# A nanobody against a Rhodospirillales anti-sigma factor antagonist

Target, the anti-sigma factor antagonist: MHTHLESFSDSLVVTLSGRLTFAENGAFRQVVEDLAGSDRLAVVVDLGGLDFMDSAGMGLLLVARDVVAARGGHVSLRAAQGQVARMLRLAKFGDFFTLDFECAQV

Starting nanobody: DVQLQESGGGLVQAGGSLRLSCAASGSVDDFLAMGWWRQAPGKEREFVARITKKGRTGLADSVKGRFTISIDSAENTLALQMNRLKPEDTAVYYCFAIEFGVYWGQGTQVTVSS

Structure prediction before any mutation:
Amino acid sequence: MHTHLESFSDSLVVTLSGRLTFAENGAFRQVVEDLAGSDRLAVVVDLGGLDFMDSAGMGLLLVARDVVAARGGHVSLRAAQGQVARMLRLAKFGDFFTLDFECAQV
Amino acid sequence: DVQLQESGGGLVQAGGSLRLSCAASGSVDDFLAMGWWRQAPGKEREFVARITKKGRTGLADSVKGRFTISIDSAENTLALQMNRLKPEDTAVYYCFAIEFGVYWGQGTQVTVSS
Repeated sequence: MHTHLESFSDSLVVTLSGRLTFAENGAFRQVVEDLAGSDRLAVVVDLGGLDFMDSAGMGLLLVARDVVAARGGHVSLRAAQGQVARMLRLAKFGDFFTLDFECAQV
Repeated sequence: DVQLQESGGGLVQAGGSLRLSCAASGSVDDFLAMGWWRQAPGKEREFVARITKKGRTGLADSVKGRFTISIDSAENTLALQMNRLKPEDTAVYYCFAIEFGVYWGQGTQVTVSS
């Protein structure tokens, strides 16, 4: 998994690429540290470069949401496609995040 | 697994002060951030304040200038100093800590009488 963080005037964008699974738990800890330390209230997680995600990976996204929410912010998910978008739809992640991509509701 | 316990709540007259404390089972210096939320009767939870590991603070607009958040490393506690209290500050106050996930305390009641 590769990560890139970019700060804008009102938001923080976290770009994830590759795979998001249990194996990425250690690398995702750095993302969580960066999210907790930011004072940006709007956080966007860009999933457009993510090729694969499993249930452990979805759990990592929920950690990110909870961390940002705890400091008064919010997280939206952007650009998910293919298998990743299908996983988010099956898990009904529209109940937990603002989604900024087409996601057929189940 | 982190446990948090709030204390210092109670009844106070408007204009008064209270100091809330939050004791943690882990070291307060190791959390990425700690803070406070509150919930008034019949209302949704509201963010109050947070402090990061590096000491940056953020407070809700409704409490800025009246509340101060701090960490006491020697006592291993998080504190919320609440001054010039208003009836609108009446709520259950919850402590939280961020490590990898988020941990919450049980809450402490603060009641501000007019």

The site spans two target helices, one carrying Arg29, Val32, Glu33 and Ala36, the other Val63, Asp66, Val67, Ala70 and Arg71, plus a loop containing Ser38 and Asp39. Numbering runs sequentially along each chain, without an antibody scheme.

All structures and outcomes here are computed predictions, unverified by experiment. Each step edits the nanobody's parent sequence, meaning the best design so far.

## CDR3 at target Val67 and Ala70

Step 1. Binder Ile98 rests on target Val67 and Ala70. How should I98W rank against the parent sequence?

Result: far below it in predicted binding. No reliable pose emerges, probably because the large indole ring cannot fit against the helix.

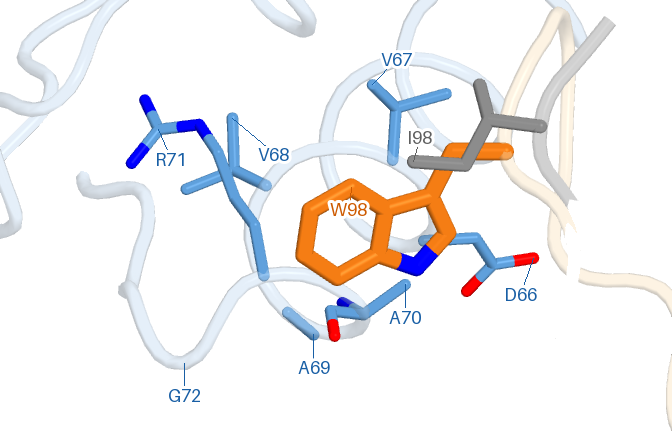
I98W overlaid on the parent pose near target Val67 and Ala70, with the old side chain gray, the new one orange and target residues blue. The close-ups each come from a single predicted structure, whose polar contacts are dashed; the text goes by what most predictions agree on, which may be fewer bonds.

Step 2. Binder Val102 touches target Asp66, Val67 and Ala70. How does predicted binding shift, if at all, with V102P?

Result: it shifts sharply downward, and placement becomes uncertain. Proline restricts the backbone and lacks an amide hydrogen, which may distort the end of CDR3.

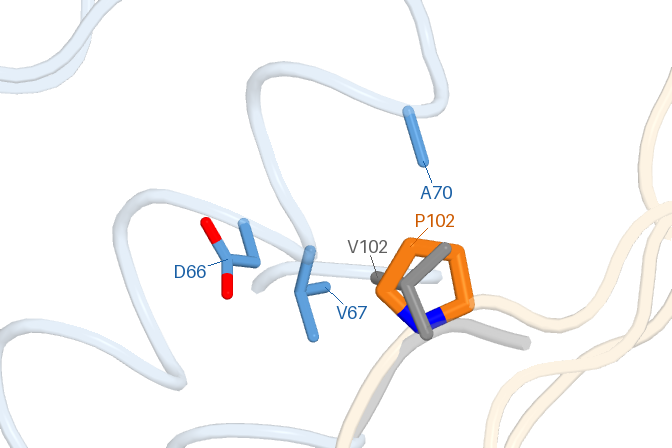
V102P beside target Asp66, Val67 and Ala70.

Step 3. Binder Phe96 lies against target Ala70. Does F96V enhance binding?

Result: no, it is predicted to reduce binding, with no dependable pose. Valine may be too short to cover the alanine as the ring does.

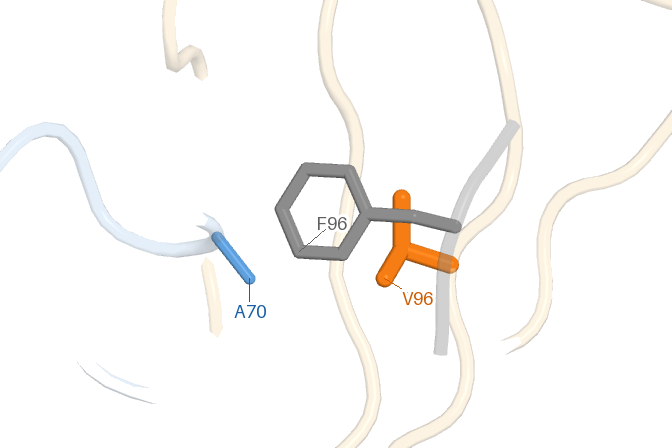
F96V beside target Ala70.

## CDR1 and CDR3 around target Arg29 and Val32

Step 4. Binder Phe31 has no lasting target contact, while Leu32 meets target Val32, Glu33 and Ala36. Should F31L+L32M bind worse than the parent sequence?

Result: no, it is predicted to bind far better, and both edits carry forward. Met32 lies along target Arg29, Val32 and Glu33, Leu31 makes no lasting contact, and binder Ile98 loses target Ala70. Flexible methionine may follow the helix better, though neither edit is tested alone.

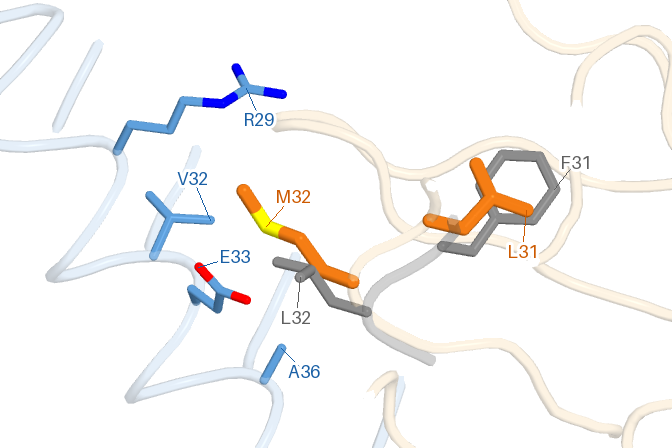
F31L+L32M with target Arg29, Val32, Glu33 and Ala36.

Step 5. Binder Ile98 now touches target Ala36 and Val67, and Phe100 touches target Arg29, Val32 and Leu60. Does I98G+F100T hurt binding?

Result: yes, severely, by prediction, and the pose is unresolved. Shrinking both side chains probably strips too much nonpolar surface from CDR3.

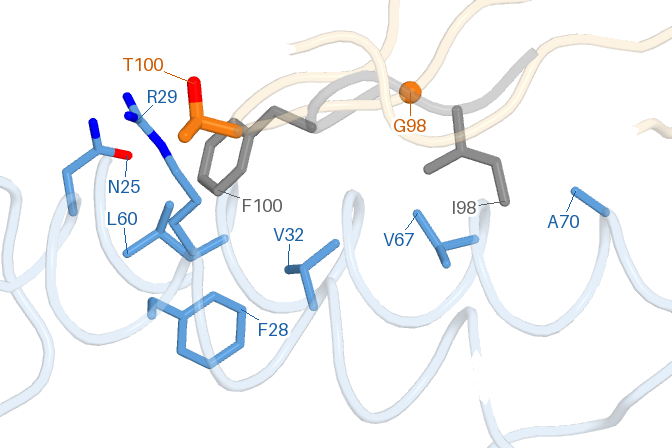
I98G+F100T with target Arg29, Val32, Leu60 and Val67.

Step 6. Binder Glu99 only grazes target Arg29. Where should E99N rank against the parent sequence?

Result: far below it in modelled binding. Asn99 still grazes the arginine, and binder Phe100 gains target Asn25. The contacts hardly explain this, but losing a negative charge near arginine may matter.

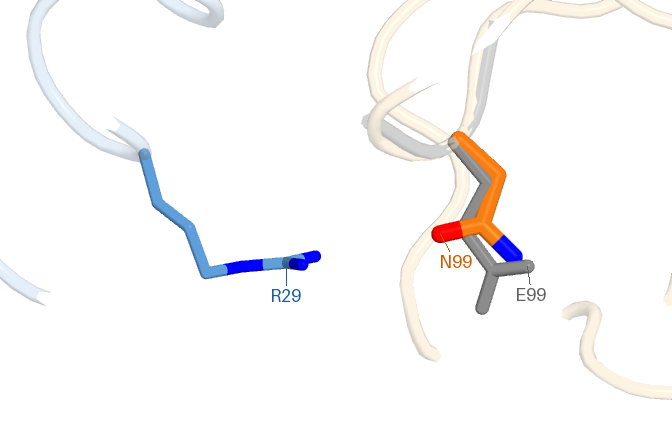
E99N beside target Arg29.

## The three CDRs across both helices and the Asp39 loop

Step 7. Binder Met32 touches target Arg29, Val32 and Glu33, and Val102 touches target Asp66, Val67 and Ala70. Binder Arg50 hydrogen-bonds to the target's Ser38 backbone and pairs with its Asp39, close to the like charge of its Arg71. How does predicted binding shift with M32G+R50I+V102Y?

Result: it falls steeply, with no credible pose. Lost packing, lost polar bonds and crowding by tyrosine could each contribute.

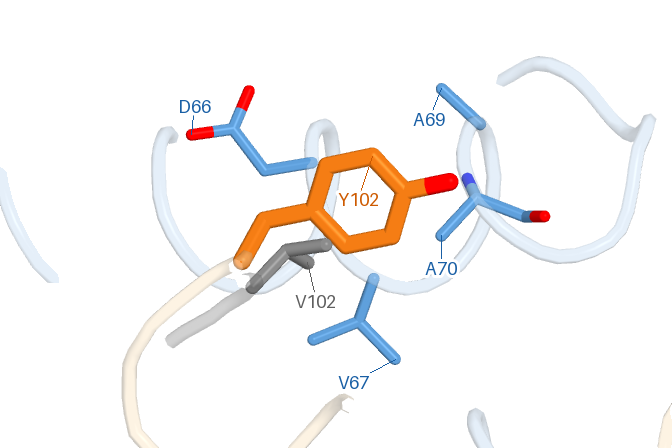
V102Y overlaid on the parent pose near target Asp66, Val67 and Ala70.

Step 8. Binder Lys53 barely reaches target Glu33, which Met32 contacts along with target Arg29 and Val32. Does M32Q+K53R enhance binding?

Result: no, predicted binding drops. Arg53 forms a salt bridge with target Glu33, but Gln32 retains only that glutamate. The bridge apparently fails to repay the lost nonpolar packing.

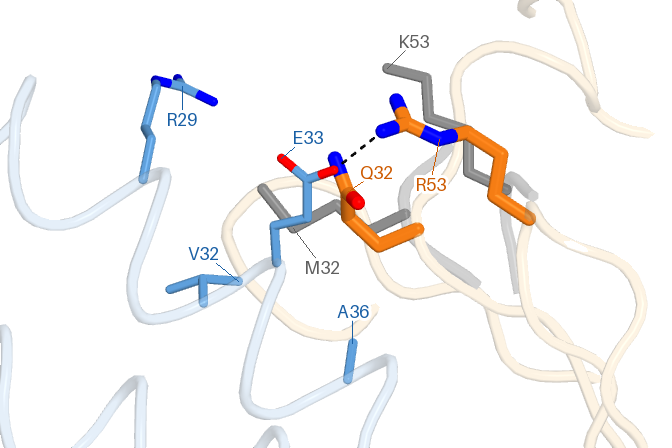
M32Q+K53R with target Arg29, Val32 and Glu33.

Step 9. Binder Ala33 just brushes target Ala36. Should A33M bind worse than the parent sequence?

Result: yes, much worse in the model. Met33 reaches target Ala36 and Arg71, and binder Glu99 gains a backbone hydrogen bond to target Arg29. However, binder Thr52, Ile98 and Val102 lose target Gly37, Ala36 and Val67, respectively. In these surroundings, the added bulk seems to displace its neighbours.

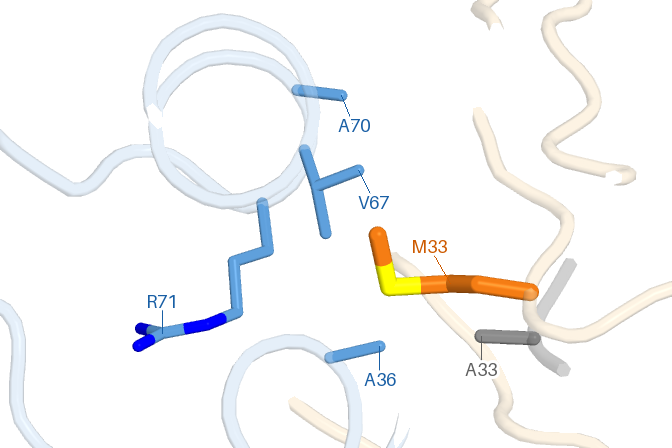
A33M with target Ala36, Val67, Ala70 and Arg71.

Step 10. Binder Phe100 sits on target Arg29, Val32 and Leu60. Does F100M hurt binding?

Result: no, it is predicted to help, and it joins the parent sequence. Met100 keeps target Arg29 and Val32 but gives up Leu60. A flexible chain may settle here more easily than a rigid ring.

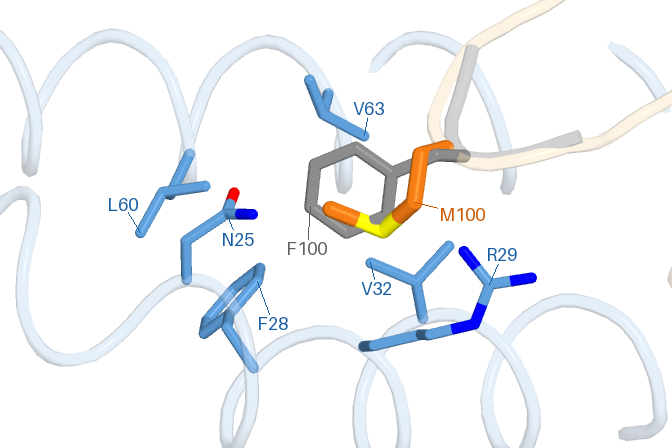
F100M with target Arg29, Val32 and Leu60.

Step 11. Binder Met32 and Met100 both touch target Arg29 and Val32, with Met32 also on Glu33. Binder Thr52 rests on target Gly37. How should M32L+T52D+M100F rank?

Result: far below the parent sequence in predicted binding, without a trustworthy pose. It undoes both methionines and may bury a charge against the target's backbone, but these effects cannot be separated.

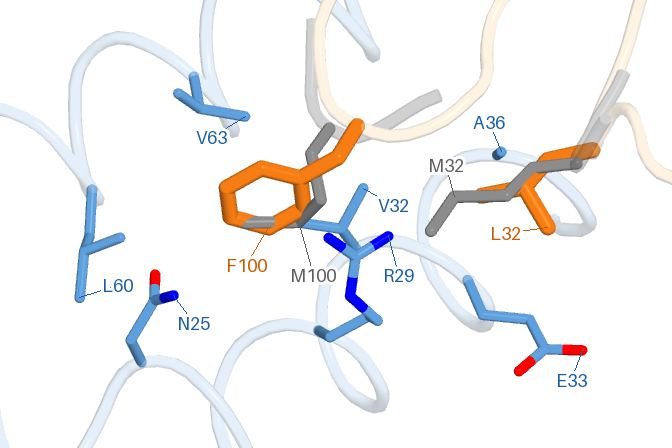
M32L+M100F with target Arg29, Val32, Glu33 and Leu60.

Step 12. Binder Ala33 brushes target Ala36, and Ile98 touches target Ala36 and Val67. Binder Arg56 hydrogen-bonds to the target's Gly37 backbone and forms a salt bridge with its Asp39. How does predicted binding shift with A33M+R56K+I98A?

Result: it shifts upward, and all three edits carry forward. Met33 spans target Ala36, Val67, Ala70 and Arg71, Ala98 keeps Val67, and binder Met100 gains target Val63. Lys56 preserves both polar interactions and also packs against target Asp39. Since A33M alone fares badly, the smaller Ala98 plausibly makes room for it, though Lys56 may contribute too.

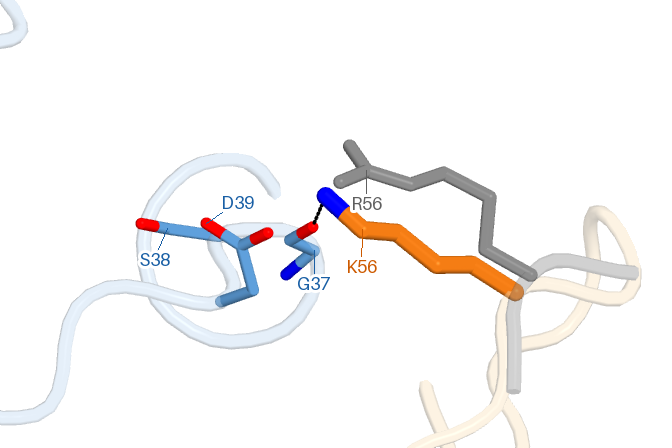
R56K with target Gly37, Ser38 and Asp39.

Step 13. Binder Met33 now bridges target Ala36, Val67, Ala70 and Arg71. Does M33T enhance binding?

Result: no, it greatly reduces predicted binding. Thr33 scarcely reaches target Ala36, binder Arg50 loses its hydrogen bond to that residue's backbone, and Ala98 loses target Val67. With position 98 small, a short residue here probably leaves a gap.

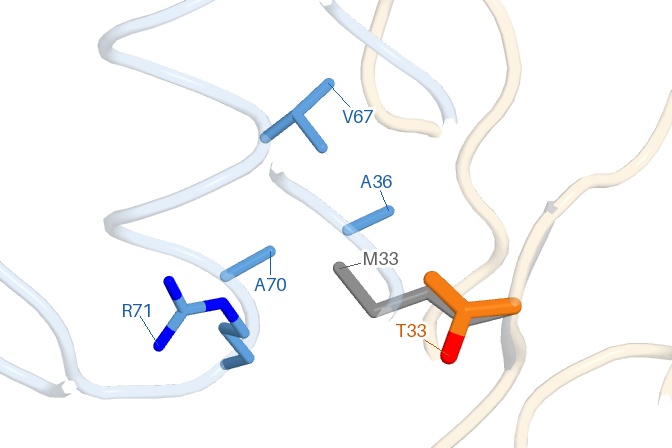
M33T with target Ala36, Val67, Ala70 and Arg71.

Step 14. Binder Met32 touches target Val32 and Glu33, Met33 bridges the helices, and Met100 touches target Arg29, Val32 and Val63. Should M32L+M33A+M100F bind worse than the parent sequence?

Result: yes, it is expected to bind far worse, and no firm pose appears. All three are starting residues, but Ile98 is no longer there to fill the space near Ala33, which may deepen the loss.

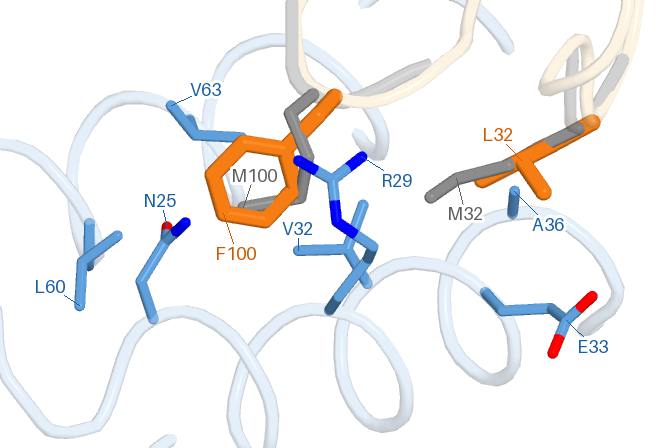
M32L+M100F with target Arg29, Val32, Glu33 and Val63.

## The CDR1 edge and CDR2

Step 15. Binder Asp30 makes only glancing contact with target Arg29. Does D30G hurt binding?

Result: no, predicted binding is essentially unchanged, and the parent sequence stays. Gly30 forms a backbone hydrogen bond to the arginine, perhaps offsetting the lost charge.

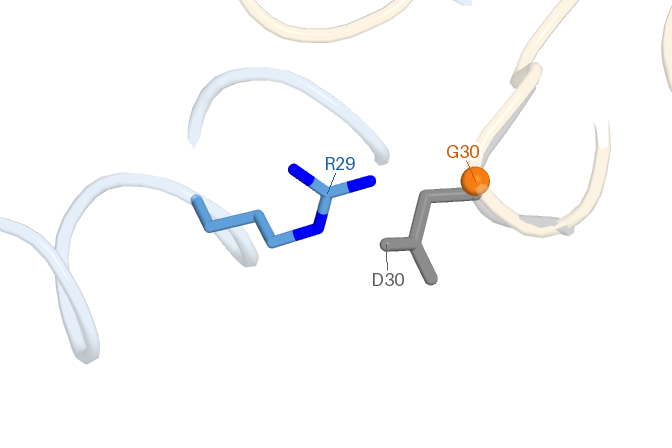
D30G beside target Arg29.

Step 16. Binder Asp30 skims target Arg29. Binder Arg50 hydrogen-bonds to the backbone of target Ala36 and Ser38, and packs against target Arg71 despite their like charges. How should D30F+R50G rank?

Result: far below the parent sequence in predicted binding, with no settled pose. Position 30 tolerates losing aspartate, so the missing Arg50 bonds are a likely cause, though the bulk of Phe30 could also interfere.

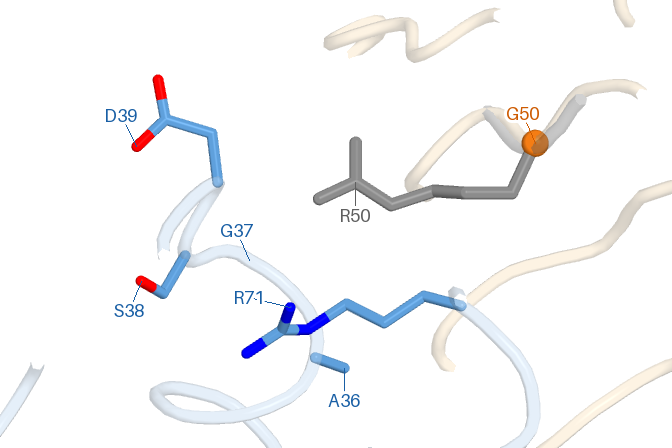
R50G overlaid on the parent pose near target Ala36, Ser38 and Arg71.

Step 17. Binder Asp29 has no persistent target contact, and Asp30 skims target Arg29. How does predicted binding shift with D29S+D30G?

Result: it stays about level, so neither edit is kept. Ser29 also makes no persistent contact, and Gly30 again bonds to the arginine through its backbone. Both aspartates appear dispensable.

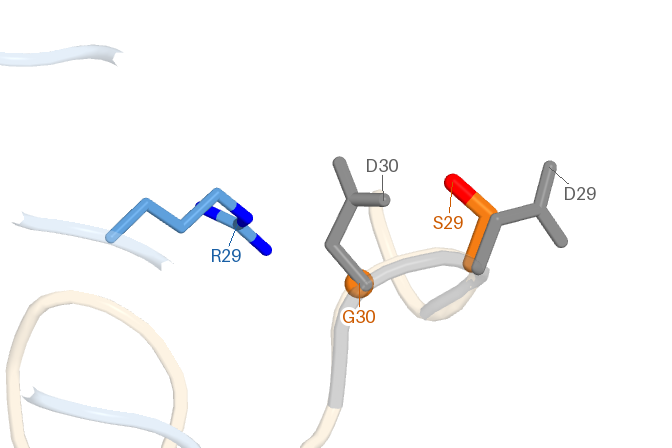
D29S+D30G beside target Arg29.

## The whole interface

The best design comes from step 12 and carries F31L+L32M+A33M+R56K+I98A+F100M. Its interface is modelled with confidence, and it is predicted to bind far better than the starting nanobody.

Final sequence: DVQLQESGGGLVQAGGSLRLSCAASGSVDDLMMMGWWRQAPGKEREFVARITKKGKTGLADSVKGRFTISIDSAENTLALQMNRLKPEDTAVYYCFAAEMGVYWGQGTQVTVSS

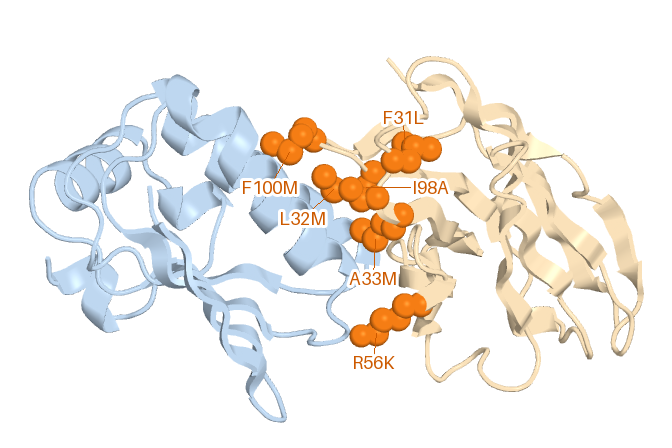
The final complex, with the target pale blue, the binder pale orange and side chains that differ from the start as orange spheres.

The predictions favor flexible nonpolar side chains across the two helices: binder Met32 (introduced with Leu31) and Met100 around target Val32, and Met33 reaching from target Ala36 to Arg71. Binder positions 33 and 98 seem to share space, so a long residue at one suits a shorter one at the other. Binder Phe96, Val102 and framework Trp37 cover target Ala70, while framework Phe47 lies on target Arg71 and Gly72.

Around this core, the favored design pairs opposite charges: binder Glu99 with target Arg29, Lys53 with target Glu33, and Lys56 with target Asp39. Binder Arg50 supplies hydrogen bonds to the target's backbone, while positions 29 and 30 tolerate small neutral residues.

The predictions argue against tryptophan at binder position 98, proline at 102, valine at 96 and asparagine at 99, and against making 33 and 98 both bulky or both small. Replacing Met32 or Arg50 also looks risky, although those replacements appear only alongside other edits.